# Shaping a minibinder for a PTS EIIA protein, swap by swap

Our starting design is a 66-residue minibinder that the prediction cannot place on its target with any certainty. That target is the EIIA component of an ascorbate-specific phosphotransferase system (PTS) from the Terrabacteria group.

Target sequence: MLESLIKKSLIRLGVEANNREEAIIKAATPLVEEGMIESRYIDAIIRSMNENGPYFVLLPSVALPHARPEEGALQNALGITCLTQPVVFGSQGNDPVKYIFTLSATNDGQHLESLANLSDLFEEPSFFEMLDKASDPQEVMDYLERNGEED

Starting binder: MTRRQRLIEEFRKALVAYLDERYGEGEGHEGIFDPSPEALMRLLKAYLEDPSIELTPEVFDEAFAQ

Modelled complex:
């Protein structure tokens, strides 16, 4: 369940960033602070983005930055970051990005359930409406708990 | 284990088998095969909606060629 990967401390609402690199750093920093990733994991995401383009911008306004486990993933975790103003990443159809879901996966098989659940949430307009209105990370946790019960 | 969780586990096993077949143990899998979460999400979702989809290496090849 998504709730096993997400903690209130990994949720940041109303974040300001002026460019894609700043957005990634701010989105991933809570995971460093909580011991879910090493700081070099952030460097790896940015390096891959600079070299290969913003491949992790998956849907309109939605990015799922991640790097390989050996580049500093310490525990399975998902950060949720909502920007106050969308930021251009250079995606060919999904820019600008407002919602960043920073993924740390230490085992290839174990993040699949979280990806499946996340995919379902991305199809729910009410999830993004909640994110836009929420002022307290607990509101996000409450929403996820209710949707987990429907499974 | 729910039905959804069982299907995800079947998908995971098929993915691991695919990686073993294409890259073998310790060969190439570290740097060459890093499928986008989008491709994984798309294929996994299709499988959950229709578990009769046969998860052959060709199916994975096509999904990850995107």
């Amino acid at each position: 369940m998504l709730e096993s990967l997400i903690k209130k401390s990994l949720i940041r609402l109303g974040v300001e960033a002026n460019n894609r690199e700043e957005a990634i750093i701010k989105a991933a920093t809570p995971l460093v602070e909580e011991g879910m990733i090493e700081s070099r994991y952030i460097d790896a995401i940015i390096r891959s983005m600079n070299e290969n383009g913003p491949y992790f911008v998956l849907l309109p306004s939605v990015a799922l930055p991640h790097a390989r486990p050996e580049e500093g993933a310490l525990q399975n975790a998902l950060g949720i970051t909502c920007l106050t103003q969308p930021v251009v990443f250079g995606s060919q159809g999904n820019d600008p990005v407002k919602y960043i879901f920073t993924l740390s996966a230490t085992n290839d098989g174990q993040h699949l359930e979280s990806l499946a659940n996340l995919s379902d949430l991305f199809e729910e307009p009410s999830f993004f409406e909640m994110l836009d209105k929420a002022s307290d990370p607990q509101e996000v946790m409450d929403y996820l708990e209710r949707n987990g019960e429907e499974d | 284990m729910t039905r959804r969780q069982r299907l995800i586990e079947e998908f995971r096993k098929a993915l691991v088998a695919y990686l073993d077949e294409r890259y073998g143990e310790g060969e190439g899998h570290e740097g060459i095969f890093d499928p986008s979460p989008e491709a994984l999400m798309r294929l996994l979702k299709a499988y959950l909606e229709d578990p009769s989809i046969e998860l052959t290496p060709e199916v994975f090849d096509e999904a990850f060629a995107q």

All structures and binding effects here come from computation, not from measurements at the bench. Each design is built on, and compared with, the current lead, meaning the best design so far.

## 1. Glu38→Ala

Binder Glu38 sits in helix 3, and without a reliable starting pose it has no known contacts. Following the swap, the complex is predicted to be far more stable, and this design becomes the current lead.

Ala38 rests against target Leu58. A small nonpolar side chain probably suits this greasy neighbor better than a charged one that prefers water.

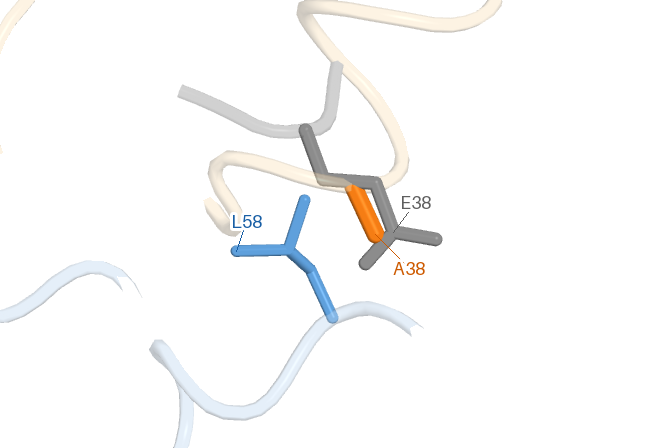
Glu38→Ala beside target Leu58, with the old side chain gray, the new one orange and the target's residues blue. In every panel, a dashed line is a polar contact in that particular model; some don't hold up in repeat predictions, and the text doesn't count them.

## 2. Arg4→Lys/His29→Ser/Glu30→Ala

In binder helix 1, Arg4 hydrogen-bonds to target Asn117 and the Ala116 backbone, and forms a salt bridge with Asp120. In helix 2, His29 hydrogen-bonds to target Asp108, while Glu30 pairs with target Arg68 but lies near Glu70. Together, the swaps improve predicted affinity, and all three carry forward.

Lys4 keeps the Asn117 and Asp120 links, Ser29 still bonds to Asp108, and Ala30 touches Arg68. Binder Gln5 gains a hydrogen bond to target Glu113. Relieving repulsion from Glu70 may help, but no single swap can take the credit.

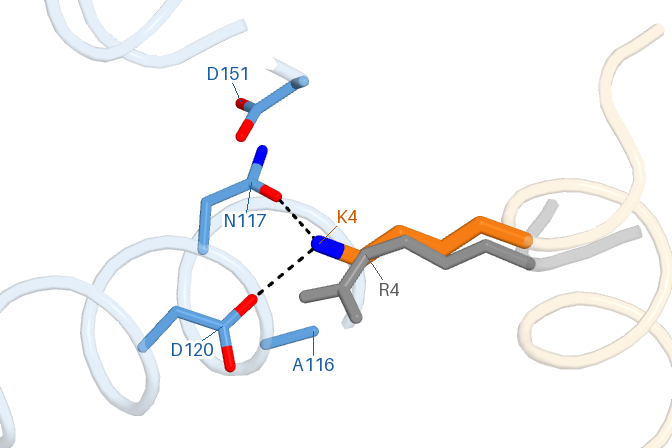
Arg4→Lys with target Ala116, Asn117 and Asp120.

## 3. Ile8→Tyr

Ile8, in binder helix 1, lies against target Leu112 and Glu113. Our model suggests that tyrosine here greatly hinders recognition, so the current lead stays.

Tyr8 touches Glu113 and Ala116 but leaves Leu112, and binder Lys4 and Gln5 lose their hydrogen bonds to the target. The ring may be too bulky for this helix to sit snugly.

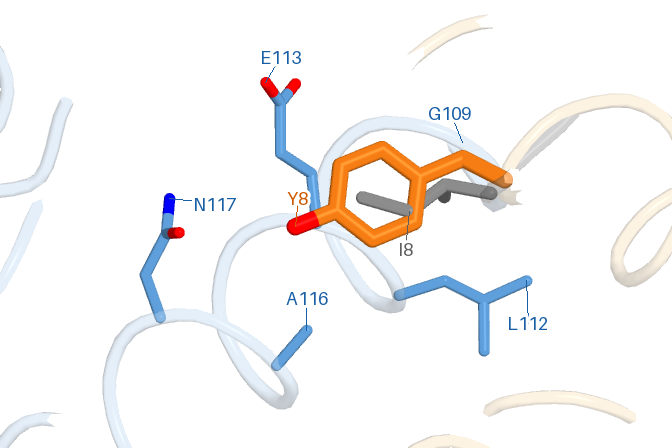
Ile8→Tyr near target Leu112, Glu113 and Ala116.

## 4. Lys4→Arg/Arg12→Tyr/Leu44→Tyr

Binder Lys4 engages target Asn117 and Asp120. Arg12, also in helix 1, covers target Leu112 and forms a salt bridge with Asp108, while Leu44 in helix 3 meets target Leu112 and Ala116. According to the prediction, the trio makes the binder far worse at holding the target, and it is dropped.

No dependable pose emerges. Arg4 worked in an earlier lead, so suspicion falls on the tyrosines, which remove a positive charge and add bulk around Leu112.

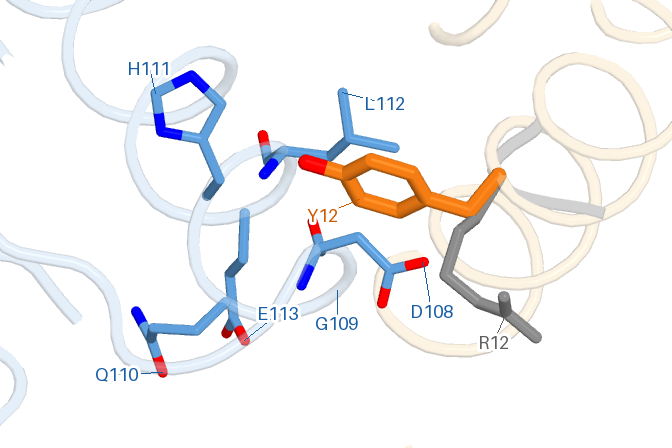
Arg12→Tyr, laid onto the earlier design's pose, near target Asp108 and Leu112.

## 5. Asp34→Glu

Asp34, in binder helix 2, forms a salt bridge with target Arg68. Lengthening it renders the binder less potent in the model, and aspartate stays.

The bridge survives, and binder Pro37 gains target Leu58. However, binder Ala30 leaves Arg68, and Phe33 loses its backbone hydrogen bond to target His66. The extra carbon may preserve the charge pair at the expense of the surrounding fit.

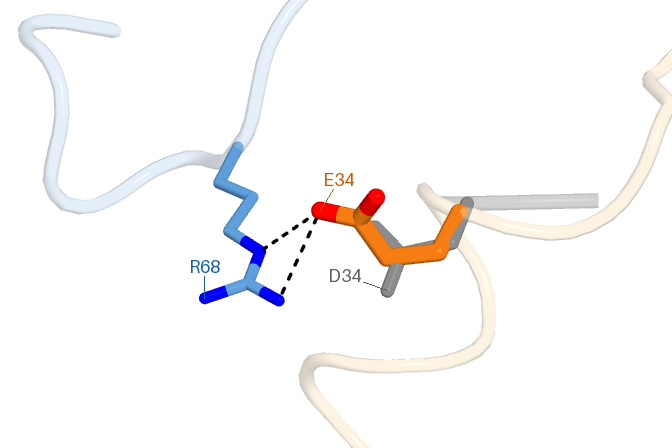
Asp34→Glu beside target Arg68.

## 6. Phe33→Leu/Leu40→Asn/Leu44→Ile

Besides its backbone bond to His66, binder Phe33 nestles among target Arg68, Pro69, Asn107, Asp108 and His111. In helix 3, Leu40 meets target Leu112 and Leu115, and Leu44 meets Leu112 and Ala116. These swaps seem to diminish predicted affinity sharply, and none is kept.

Leu33 finds no lasting contact and Asn40 only grazes the two leucines, while Ile44 keeps its partners. Losing the ring and putting an amide into a greasy patch are both plausible causes.

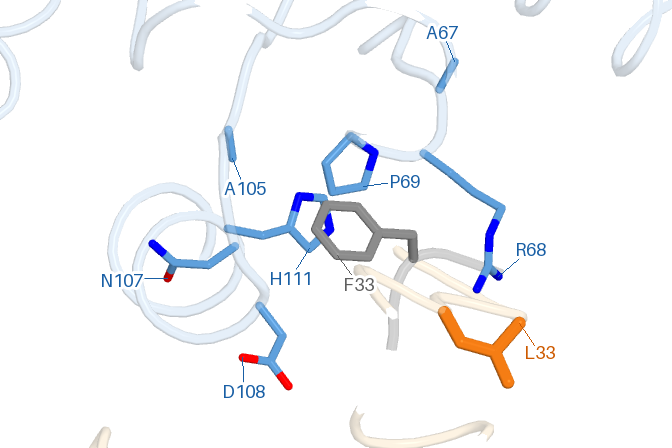
Phe33→Leu among target Arg68, Pro69, Asn107, Asp108 and His111.

## 7. Ala30→Glu/Asp34→Arg/Leu48→Gln

Binder Ala30 and Asp34 both engage target Arg68, while Leu48 in helix 3 just brushes target Ala116. Following these swaps, the modelled complex is much less stable, leaving the current lead in place.

Glu30 lies near the like charge of target Glu70, Arg34 has no steady partner, and Gln48 remains marginal. Binder Phe33 also loses target His66, Asn107 and Asp108. The new charges probably suit this target loop poorly, though their effects cannot be separated.

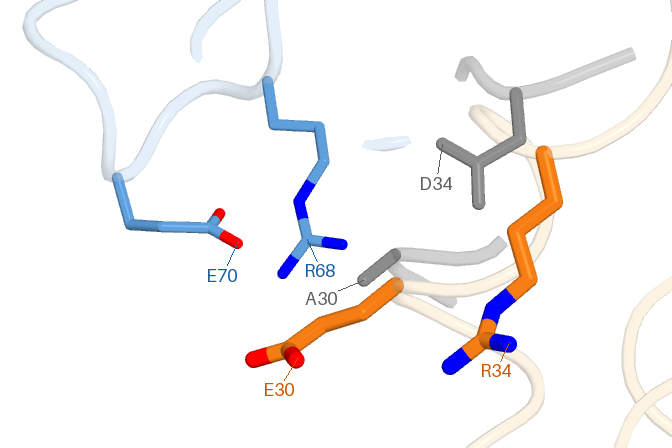
Ala30→Glu/Asp34→Arg near target Arg68 and Glu70.

## 8. Met41→Phe

Met41 reaches from binder helix 3 to target Leu58, Leu115, Leu118, Ser119 and Phe122. Phenylalanine weakens predicted affinity, so methionine remains.

Phe41 keeps most of these partners but misses Leu118, and small packing gains elsewhere do not compensate. A flexible chain likely follows this hydrophobic surface better than a rigid ring.

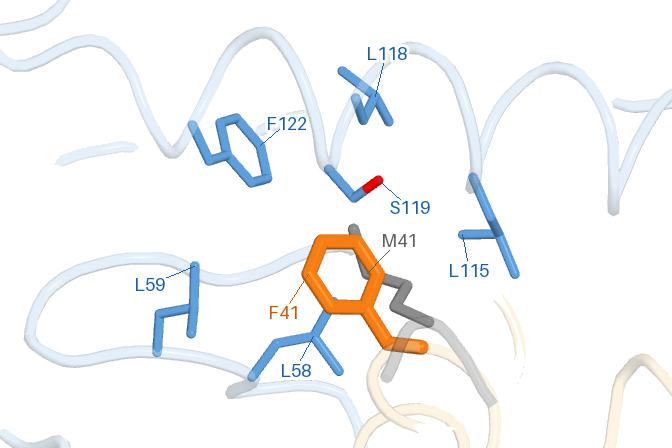
Met41→Phe among target Leu58, Leu115, Leu118 and Phe122.

## 9. Asp34→Leu

This design replaces binder Asp34, the salt-bridge partner of target Arg68, with a nonpolar residue. Our model suggests that the swap hinders recognition, and it is set aside.

Leu34 makes no consistent contact, binder Ala30 leaves Arg68, and Ala38 leaves target Leu58. Since glutamate also fell short, the position appears to favor both negative charge and short reach.

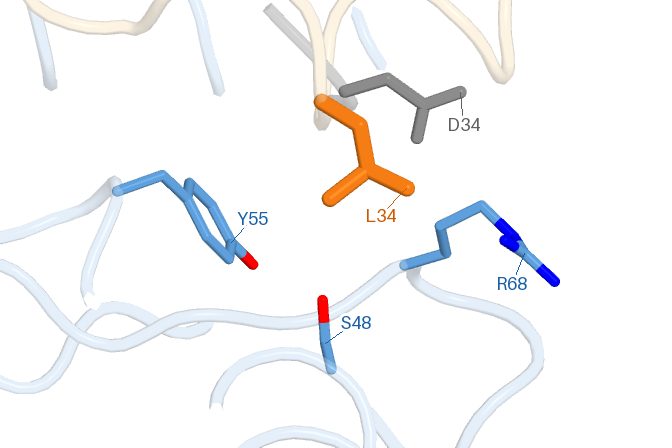
Asp34→Leu with target Tyr55 and Arg68.

## 10. Ile8→Phe/Phe33→Trp/Lys45→Leu

Binder Ile8 touches target Leu112 and Glu113, and Phe33 sits between target Arg68 and His111. Lys45, in helix 3, forms salt bridges with target Asp120 and Glu123. According to the prediction, this combination leaves the binder much worse at holding the target, and it goes no further.

The model cannot settle on a pose. Crowding by either ring, or the missing positive charge, could be responsible.

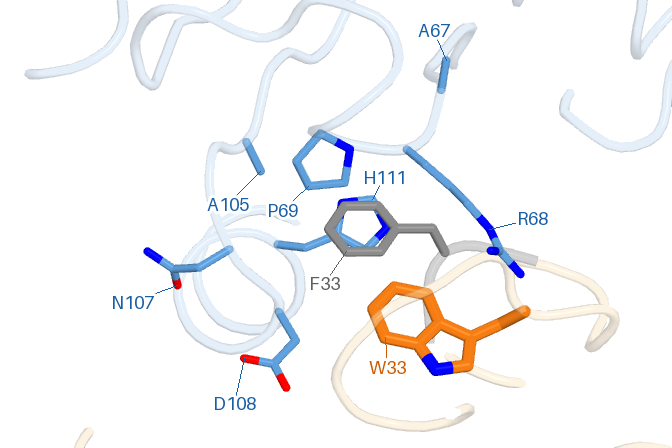
Phe33→Trp, laid onto the earlier design's pose, near target Arg68, Pro69 and His111.

## 11. Ile32→Gly

Ile32, in binder helix 2, presses against target Asp108 and Leu112. Glycine renders the binder far less potent in the model, so the current lead holds.

Gly32 only skims target Arg68 and Pro69, and binder Arg12 and Ser29 both lose Asp108. Removing the side chain probably takes away a support and loosens the helix.

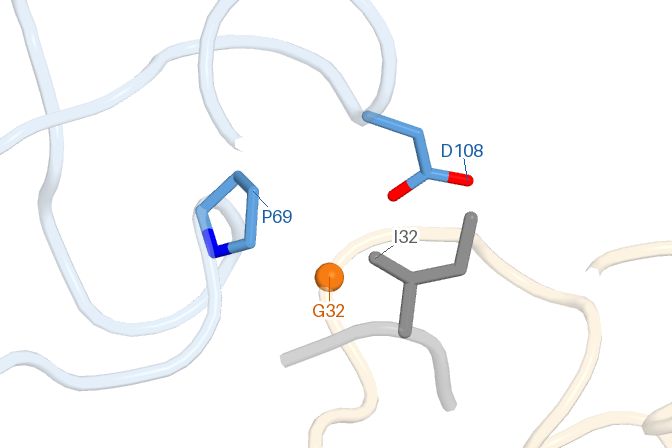
Ile32→Gly near target Pro69 and Asp108, with the old binder laid onto the new pose.

## 12. Phe11→Tyr/Pro37→Asn/Lys45→Gly

Phe11 in binder helix 1 touches target Leu112. In helix 3, Pro37 tucks against target Tyr55, Phe56, Leu64 and His66, and Lys45 pairs with Asp120 and Glu123. The swaps seem to cut predicted affinity steeply and are discarded.

Tyr11 keeps Leu112, but Asn37 hardly reaches Tyr55 and Leu58, and Gly45 has no stable contact. Binder Leu40 loses both target leucines, suggesting that helix 3 has slipped, though the blame cannot be assigned to one swap.

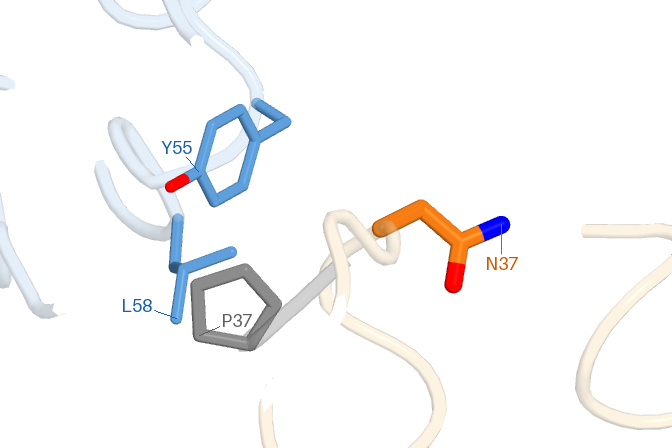
Pro37→Asn near target Tyr55 and Leu58, with the old binder laid onto the new pose.

## 13. Ile8→Val

Binder Ile8, resting on target Leu112 and Glu113, is shortened by one carbon. Following the swap, the predicted complex is about equally stable, and the current lead keeps isoleucine.

Val8 touches the same partners, so a compact, branched side chain appears sufficient.

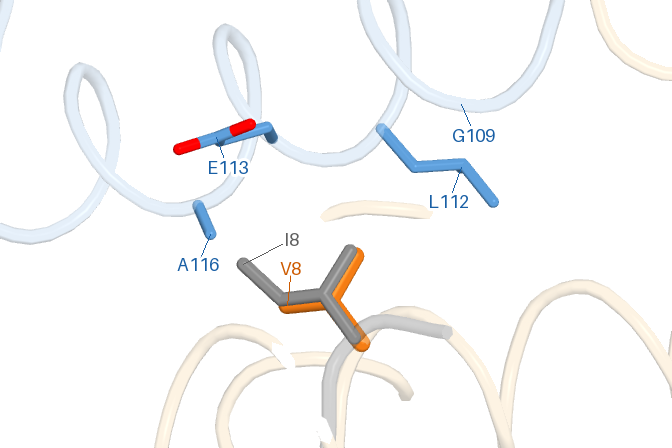
Ile8→Val beside target Leu112 and Glu113.

## 14. Ile32→Gln

Here a polar residue replaces binder Ile32, the neighbor of target Asp108 and Leu112. The swap greatly weakens predicted affinity and is not adopted.

Gln32 holds no steady contact. Binder Ser29 loses target Asp108, and Phe33 loses His66 and Arg68. As with glycine, helix 2 seems to miss its nonpolar support.

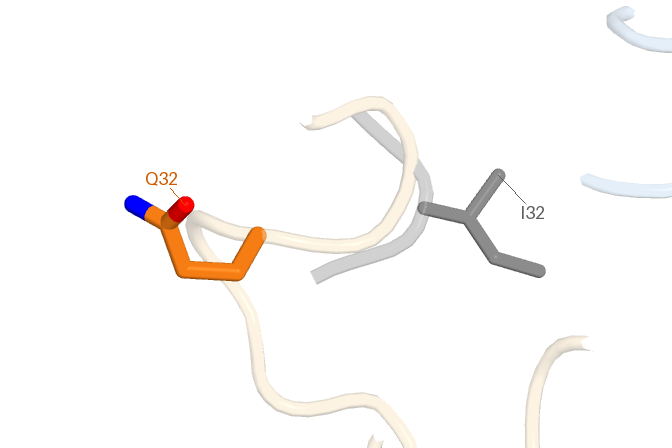
Ile32→Gln, with the old binder laid onto the new pose and no target residue close enough to draw.

## 15. Ile32→Val

This swap trims binder Ile32, against target Asp108 and Leu112, while keeping its branching. Our model suggests that it enhances recognition, making this design the current lead.

Val32 retains both partners. Binder Leu15 now reaches Leu112, and the Ala30 backbone hydrogen-bonds to target Arg68. The smaller group may let its neighbors settle closer while preserving the support that glycine and glutamine lacked.

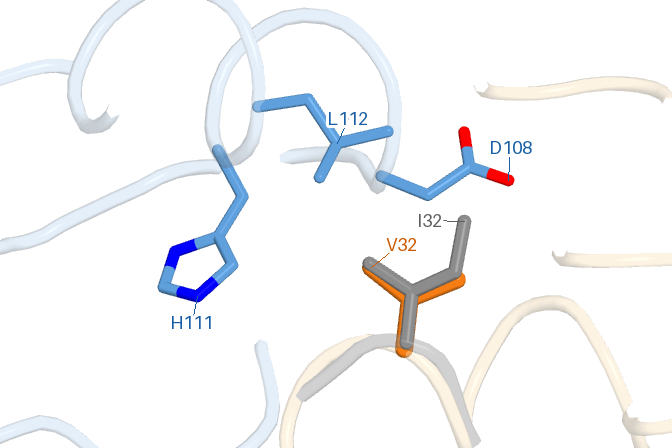
Ile32→Val with target Asp108, His111 and Leu112.

## 16. Ile8→Met

Binder Ile8, against target Leu112 and Glu113, becomes longer and unbranched. According to the prediction, the binder is far worse at holding the target, so isoleucine stays.

Met8 keeps both partners and adds Ala116, yet in helix 2, Ser29 and Ala30 lose their hydrogen bonds to the target and Val32 leaves Leu112. Like tyrosine, methionine may reach too far and shift the binder.

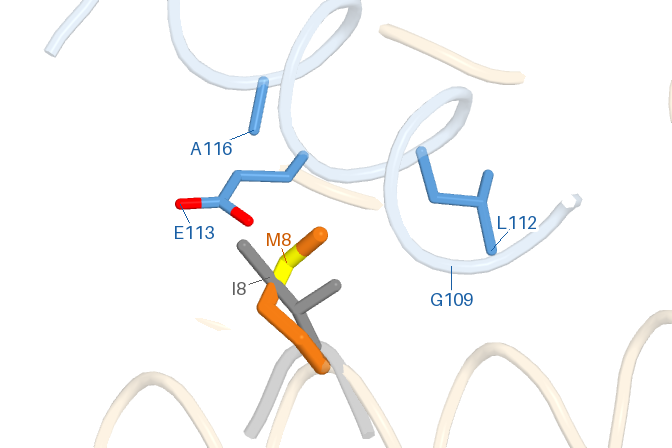
Ile8→Met near target Leu112, Glu113 and Ala116.

## 17. Leu44→Trp

Leu44, in binder helix 3, sits against target Leu112 and Ala116. Tryptophan renders the binder much less potent in the model, and leucine is retained.

No trustworthy pose remains to explain the loss. The large ring may simply not fit, which would agree with the design containing Tyr44.

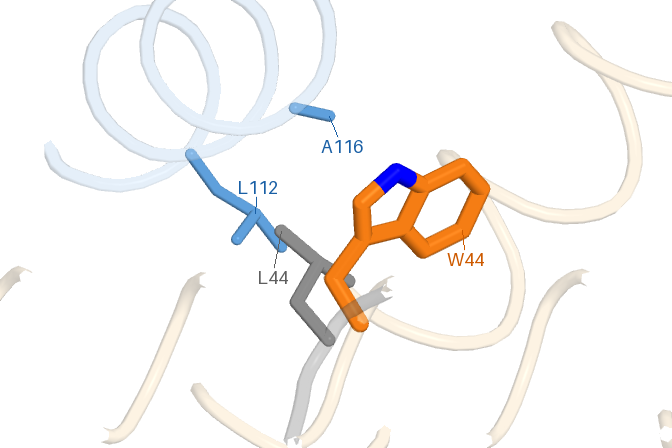
Leu44→Trp beside target Leu112 and Ala116.

## What this target wants

The best design overall is design 15, carrying Arg4→Lys/His29→Ser/Glu30→Ala/Ile32→Val/Glu38→Ala. It has a confidently modelled interface and is predicted to bind far better than the start.

Final binder: MTRKQRLIEEFRKALVAYLDERYGEGEGSAGVFDPSPAALMRLLKAYLEDPSIELTPEVFDEAFAQ

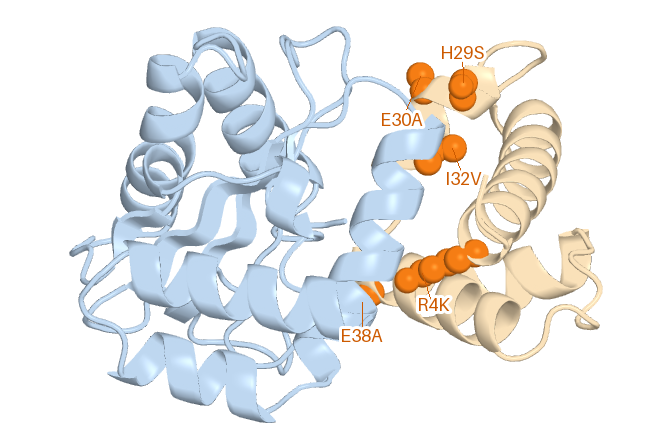
The final complex, with the target pale blue, the binder pale orange and side chains that differ from the start as orange spheres.

The predictions favor a close-fitting nonpolar cluster around target Leu112, made of binder Ile8, Phe11, Leu15, Val32, Leu40 and Leu44. Position 8 takes isoleucine or valine, and position 32 does best with valine. Nearby, small Ala38 and flexible Met41 suit the patch around target Leu58. Binder Phe33 and Pro37 make broad contact with the target's loops, although they were only changed alongside other residues.

Around this core, the modelled interface uses complementary charges: binder Lys4, Arg12 and Lys45 face target Asp120, Asp108 and Glu123, and short Asp34 meets target Arg68. Binder Gln5 and Ser29 add hydrogen bonds.

The predictions discourage long or bulky side chains at binder positions 8 and 44, a phenyl ring at 41, glycine or glutamine at 32, and glutamate at 34, 38 and probably 30. They favor a snug fit, with side chains no larger than the space requires.